Researcher: The surface in question is a stretch of helices and connecting loops on a DUF2247 domain-containing protein from Pseudomonas, where acidic and small polar side chains mix with hydrophobic ones. The binder is a 66-residue minibinder.

The target sequence is: MTLLPLNGHYIFSKTPWLNWAQLLFGLDKGYIDEQGVSSYICDSLTNSSPEQAYEIATMAPTEQNSIRVLLQSLANKNSQEEIDVTKPWIFLLLSHLLENKEQFEDPLQIIEELYSDFDYPEEIAPLVRYMPLPDGVEGSENRLYENWKTALSDYKELFSKESH

The starting binder is: MDFLRSLTEKELNFLKQEAIEQLRRIRQAARNNGPNAEFYEKLIKETKEYIKYLAEILAEKKAAAQ

Co-folded model of the target and the binder:
Amino acid sequence: MTLLPLNGHYIFSKTPWLNWAQLLFGLDKGYIDEQGVSSYICDSLTNSSPEQAYEIATMAPTEQNSIRVLLQSLANKNSQEEIDVTKPWIFLLLSHLLENKEQFEDPLQIIEELYSDFDYPEEIAPLVRYMPLPDGVEGSENRLYENWKTALSDYKELFSKESH
Amino acid sequence: MDFLRSLTEKELNFLKQEAIEQLRRIRQAARNNGPNAEFYEKLIKETKEYIKYLAEILAEKKAAAQ
Repeated sequence: MTLLPLNGHYIFSKTPWLNWAQLLFGLDKGYIDEQGVSSYICDSLTNSSPEQAYEIATMAPTEQNSIRVLLQSLANKNSQEEIDVTKPWIFLLLSHLLENKEQFEDPLQIIEELYSDFDYPEEIAPLVRYMPLPDGVEGSENRLYENWKTALSDYKELFSKESH
Repeated sequence: MDFLRSLTEKELNFLKQEAIEQLRRIRQAARNNGPNAEFYEKLIKETKEYIKYLAEILAEKKAAAQ
């Protein structure tokens, strides 16, 4: 199993509240591909969805090269300056990796790569096995996995405060 | 009460997914049939309105389930 790209239906099941700028960020980083964007938007369609969302949701596989342009247009209309575009993707990647950890040779190495790729976010530091431990604390993989579950729970709490 | 409102959420989601797939096929046909553009534009519009109506009913059912 490879970590990326994430499946669009999976992303919708975990974070159905992504705005256009957050979704575009994932596409630009390769966390989701064009097919995944189409699938996510298809799941998200409501009677208030803009026409460009309907267009993306109904694109044939051979047309999907236009998805980035349409999604960029949607994101520009929303003026997303104060929205954190990165934390949802950290959550999604960590969630997917944990749920499928048995299918990866070294899930903890992948966490180290994510920590670096996201420019060393402090909330992820407890998951990184090369980090120094507090005095008197013994390191174990079980502790790292417990910290991992705690970090995901903290993200969920953060998002529920913001989704109102 | 119309027929669609009598359906379950599962049945309505199935219809919505089928309508989106139909819209995809209509758009492909429109691309291949330039002389019939007005006809296909009408079909696209009607299919989008149908999808919006299904989504509206789904939202009402989800709200009623609270």

How should I read the outcomes?

Modeller: The structures are computed rather than measured, so every effect on binding drawn from them is a prediction. Each mutant is compared with the parent, the best design up to that point.

Researcher: What does E56L, in the binder's second helix, do?

Modeller: It is predicted to leave binding about the same. The starting binder has no reliable placement on the target. In the mutant, Leu56 rests against target Asn47, but trading a charge for this nonpolar contact brings no clear advantage, and the starting design stays the parent.

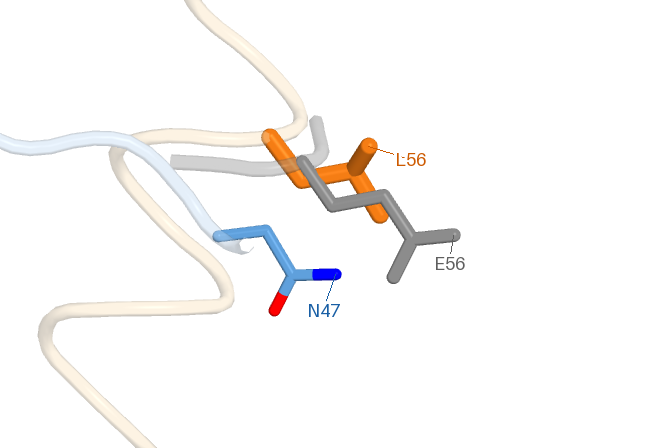
E56L is shown beside target Asn47, with the old side chain gray, the new one orange and the target residue blue. The close-ups each come from a single predicted structure, whose polar contacts are dashed; the text goes by what most predictions agree on, which may be fewer bonds.

Researcher: And K16Y with Q17G, in the first helix?

Modeller: The pair is predicted to weaken binding and is dropped. Neither parent nor mutant has a dependable pose, so contacts cannot explain it. Glycine tends to loosen helices, which may contribute, but the two edits are not separated.

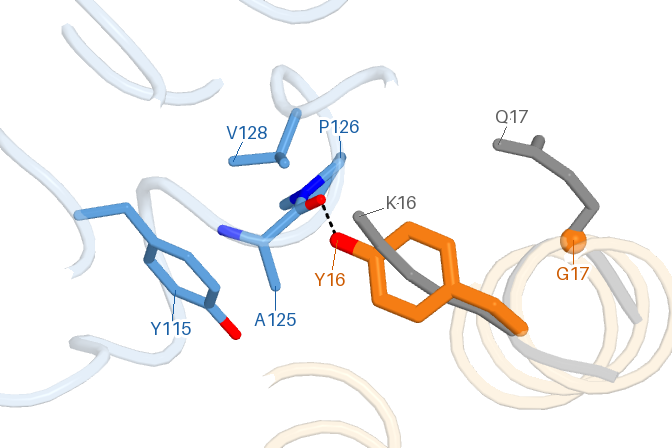
K16Y and Q17G are shown with target Tyr115, Ala125, Pro126 and Val128, the old binder laid onto the new pose.

Researcher: What about A55I, in the second helix?

Modeller: That is predicted to strengthen binding greatly. The binder now takes a defined position, with Ile55 against target Leu45, Thr46 and Asn47 in a loop and Tyr54 in the adjoining helix. The branched hydrophobic side chain probably fills a space that alanine is too small to occupy. This mutant becomes the parent.

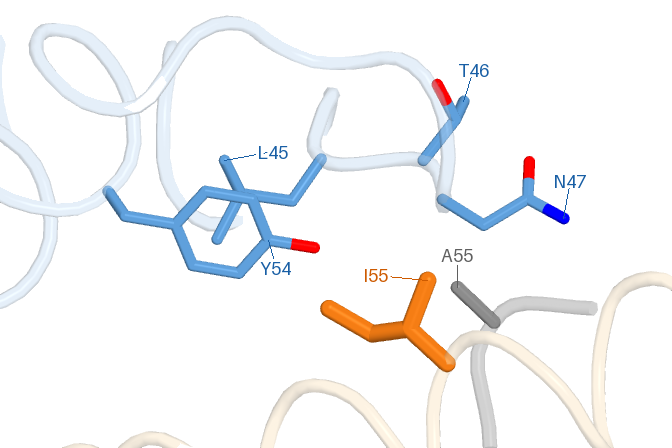
A55I is shown with target Leu45, Thr46, Asn47 and Tyr54.

Researcher: How does I55Q fare at the same position?

Modeller: It is predicted to destabilize the complex severely. Where isoleucine nestles between the target's loop and Tyr54, glutamine leaves the binder without a trustworthy placement. Glutamine has ample length, so the site seems to need nonpolar character or a branched shape as well. Ile55 stays.

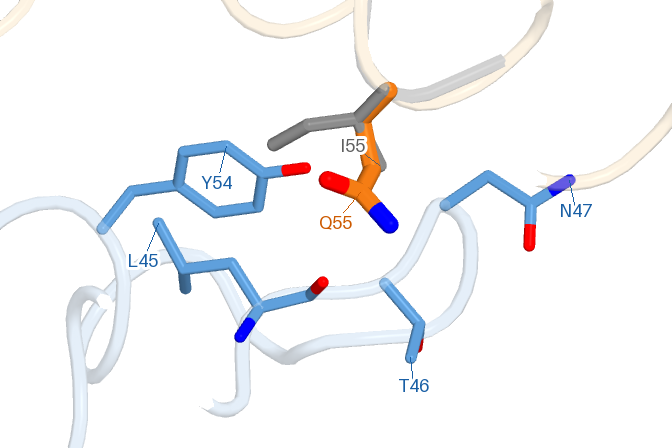
I55Q is shown with target Leu45, Thr46, Asn47 and Tyr54, the mutant laid onto the parent's pose.

Researcher: What follows from L23A, in the first helix?

Modeller: This edit is predicted to strengthen binding, and it is carried forward. Alanine touches target Thr58, as leucine does. Elsewhere, binder Arg24 gains contact with target Met59, while binder Arg27 loses a hydrogen bond to target Thr58. The helix may settle differently, though this exchange of contacts does not clearly explain the gain.

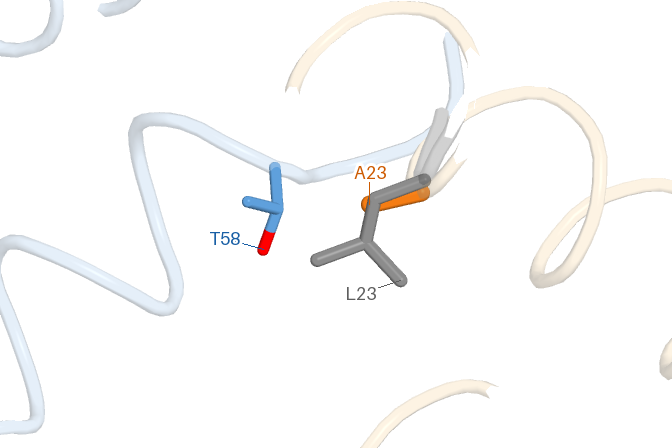
L23A is shown beside target Thr58.

Researcher: What happens with E56N?

Modeller: Predicted binding is essentially unchanged. In this parent, Glu56 has no consistent partner on the target, whereas Asn56 forms a hydrogen bond with target Asn47. Such a bond may merely replace one to water. The parent keeps its glutamate.

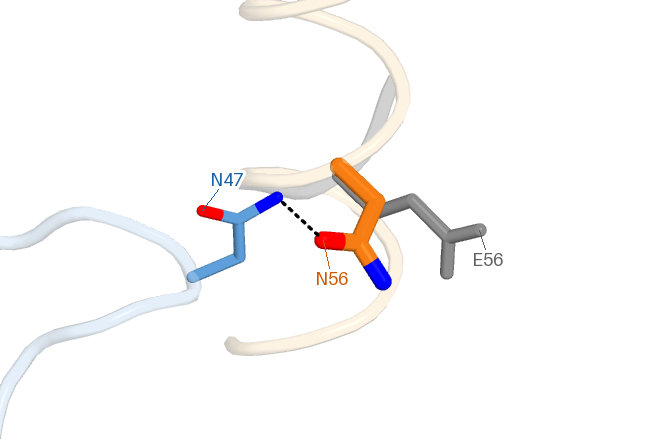
E56N is shown beside target Asn47.

Researcher: And K16I together with A23M, both in the first helix?

Modeller: Together they are predicted to stabilize the complex, and both enter the parent. Lys16 has a hydrogen bond to the backbone of target Cys42, while Ile16 makes no lasting contact. Met23 lies on target Thr58, as alanine does. Binder Ile20 now reaches that threonine too, and binder Arg27 gains hydrogen bonds to it and to the backbone of target Glu55, although binder Lys48 loses its salt bridge to that glutamate. The first helix seems better seated, but neither edit can be credited alone.

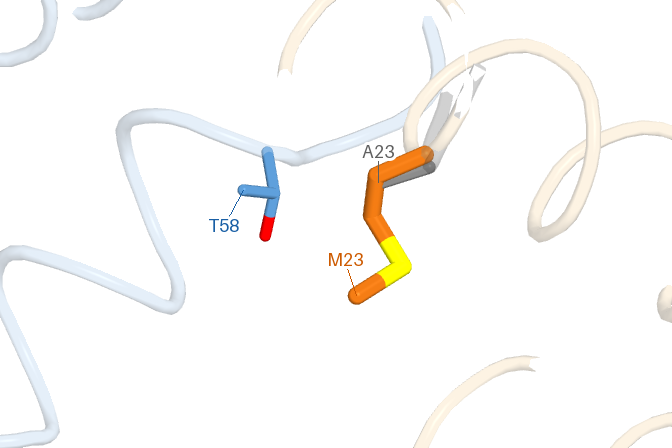
A23M is shown beside target Thr58.

Researcher: What does Q17R do in that helix?

Modeller: It is predicted to make no real difference to binding. Gln17 only grazes target Cys42 and Asp43, and arginine forms a salt bridge with that aspartate. The cost of ordering and desolvating a long charged side chain may cancel the attraction. The edit is not kept.

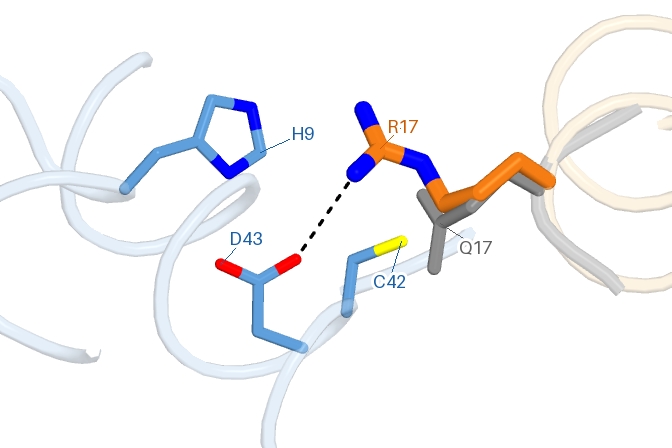
Q17R is shown with target His9, Cys42 and Asp43.

Researcher: Further along the first helix, how about R27H?

Modeller: It is predicted to weaken binding sharply. Arg27 forms salt bridges with target Glu55 and Glu63, hydrogen bonds to Thr58 and the Glu55 backbone, and lies against Thr58, Met59 and Glu63. Histidine only touches Thr58 and bonds to its backbone, and binder Arg24 also loses contact with target Met59. Shorter and mostly neutral, histidine presumably cannot bridge the acidic side chains. Arg27 remains.

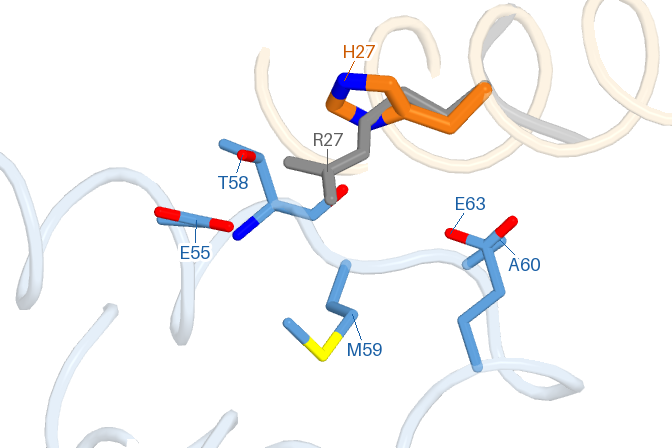
R27H is shown with target Glu55, Thr58, Met59, Ala60 and Glu63.

Researcher: What of R31Q in the first helix with I51L in the second?

Modeller: The complex is predicted to be about as stable as before. Gln31 preserves arginine's hydrogen bond to target Thr62 and its contact with Glu63, and Leu51 meets target Tyr54 as isoleucine does. Binder Ile20, Arg24 and Gln28 lose their packing against target Thr58, Met59 and Thr62, respectively, at no evident net cost. Neither edit is adopted.

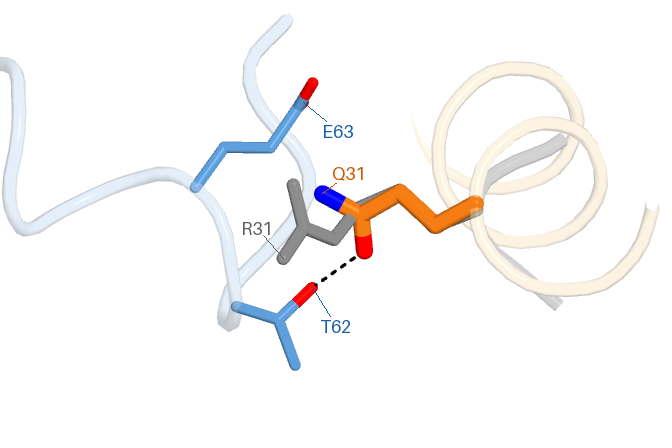
R31Q is shown with target Thr62 and Glu63.

Researcher: Suppose R31Q comes with K52R, in the second helix, instead?

Modeller: Again, predicted binding holds level. Gln31 retains arginine's contacts and adds a hydrogen bond to target Glu63. Arg52, like lysine, pairs with target Glu51 and leans on Tyr54. Each replacement appears to do the job of the original, and the parent stands.

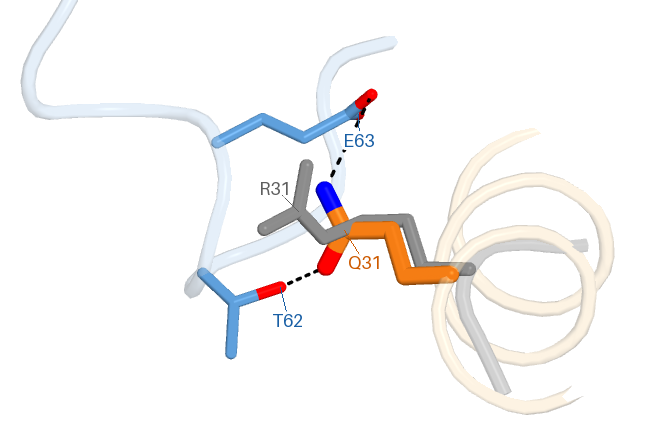
R31Q in this mutant is shown beside target Thr62 and Glu63.

Researcher: How do R24S and Q28M, a turn apart in the first helix, come out?

Modeller: They are predicted to destabilize the complex greatly. In the parent, Arg24 hydrogen bonds to target Ser38 and the Ala57 backbone while lying across Thr58 and Met59. Binder Gln28 touches target Ala60 and Thr62 and hydrogen bonds to the latter. The mutant cannot be placed with any certainty. Serine lacks arginine's reach and methionine lacks glutamine's amide, so either or both could be responsible. Both are discarded.

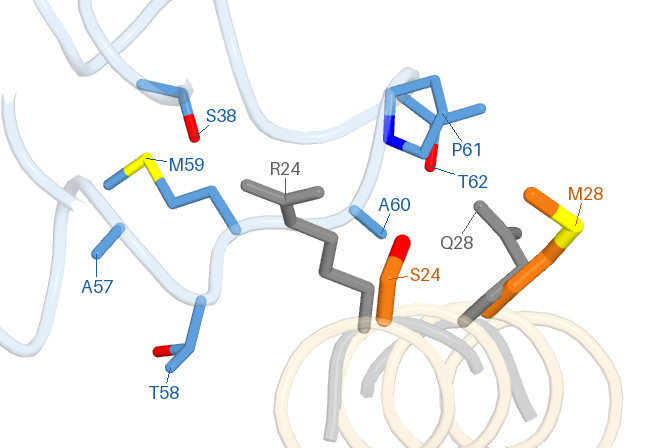
R24S and Q28M are shown with target Ser38 and the stretch from Ala57 to Thr62.

Researcher: What is the outcome of R27I?

Modeller: This mutant is predicted to weaken binding by a wide margin and is set aside. Isoleucine touches only target Thr58, arginine's salt bridges and hydrogen bonds are gone, and the binder sits in a different pose. Hydrophobic contact here apparently cannot replace the polar network that orients the helix.

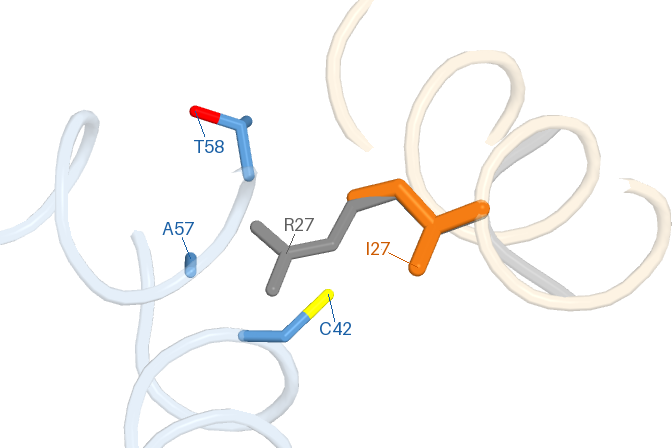
R27I is shown with target Cys42, Ala57 and Thr58, the old binder laid onto the new pose.

Researcher: And Q28E with A59E, one glutamate in each helix?

Modeller: No appreciable change in binding is predicted. Glu28 still touches and hydrogen bonds to target Thr62, but gives up Ala60. Binder Ala59 simply rests on target Asn47, whereas Glu59 also reaches Thr46 and hydrogen bonds to the Asn47 side chain and backbone. Adding negative charge near an acidic surface may offset those bonds. The parent is unchanged.

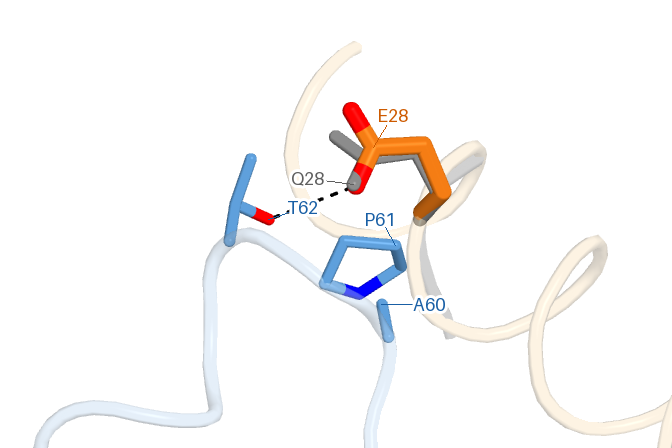
Q28E is shown with target Ala60, Pro61 and Thr62.

Researcher: What does E56L do in the present parent?

Modeller: It is predicted to be neutral for binding here too. Glu56 now has a hydrogen bond to target Asn47, which leucine only brushes. That bond therefore seems to contribute little, and the edit is not taken up.

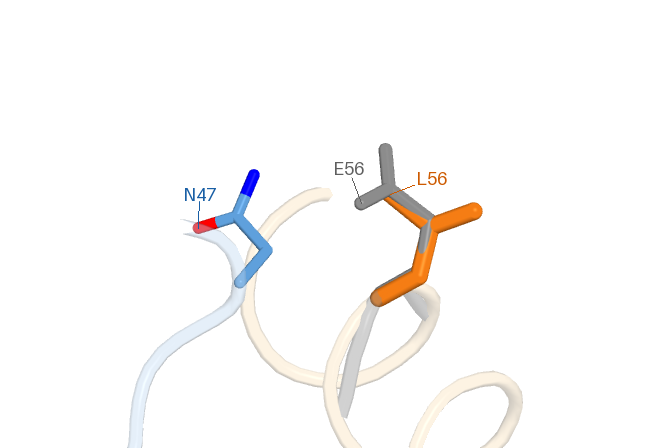
E56L is shown next to target Asn47.

Researcher: How about I55V?

Modeller: The predicted stability of the complex stays much the same. Valine holds on to target Leu45 and Thr46 but, being a carbon smaller, no longer reaches Asn47 or Tyr54. Set beside alanine and glutamine in earlier backgrounds, this suggests that a branched hydrophobic group against the loop is what counts. The parent retains Ile55.

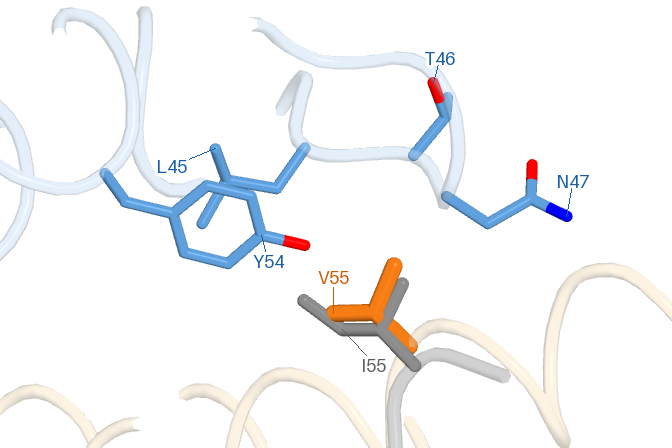
I55V is shown with target Leu45, Thr46, Asn47 and Tyr54.

Researcher: What about I20V with R27V, in the first helix?

Modeller: The combination is predicted to weaken binding drastically and is not kept. In the parent, Ile20 lies against target Cys42 and Thr58, and Arg27 links target Glu55 and Glu63. The mutant has no reliable pose. Losing the arginine is a likely cause, given the histidine and isoleucine mutants, but I20V may share the blame.

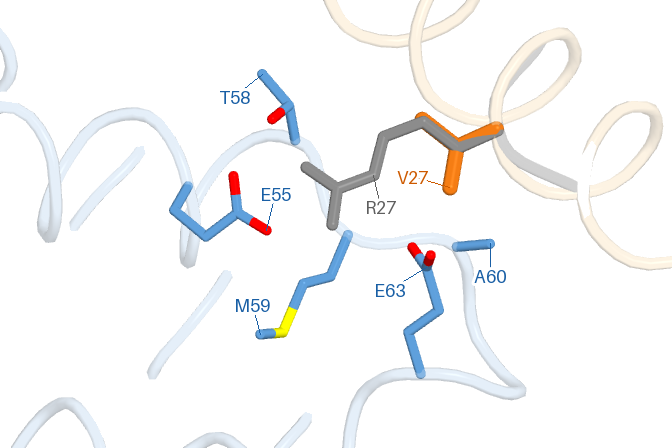
R27V is shown with target Glu55, Thr58, Met59, Ala60 and Glu63, the mutant laid onto the parent's pose.

Researcher: Which design is best overall?

Modeller: The one carrying K16I, L23M and A55I relative to the start, with position 23 passing through alanine. Together these edits are predicted to strengthen binding greatly, and the interface is modelled with confidence.

Its sequence is: MDFLRSLTEKELNFLIQEAIEQMRRIRQAARNNGPNAEFYEKLIKETKEYIKYLIEILAEKKAAAQ

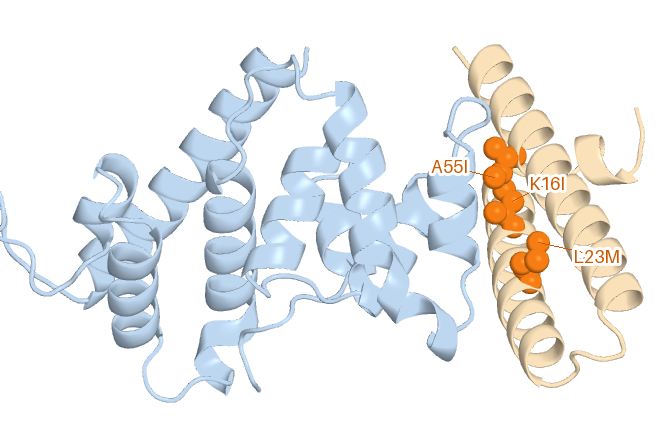
The whole final complex is shown with the target pale blue, the binder pale orange and the side chains that differ from the start as orange spheres.

Researcher: So what does this target want from a binder?

Modeller: The predictions favor a hydrophobic anchor on one helix and a charged anchor on the other. At binder position 55, they favor isoleucine or valine against the target loop around Leu45 and Thr46. At binder position 27, they favor arginine, spanning target Glu55 and Glu63 across Thr58. Binder Arg24 and Gln28, which supply hydrogen bonds nearby, look important at least as a pair.

Around those anchors, the best design sets nonpolar Ile20 and Met23 against target Thr58, Ile51 against target Tyr54, and Lys48 and Lys52 against target Glu51. Binder positions 17, 31, 56 and 59 tolerate the replacements tried, but extra polar contacts there bring no predicted gain. The predictions argue against alanine or glutamine at binder position 55, shorter uncharged side chains at 27, and stripping the long polar side chains from 24 and 28 together.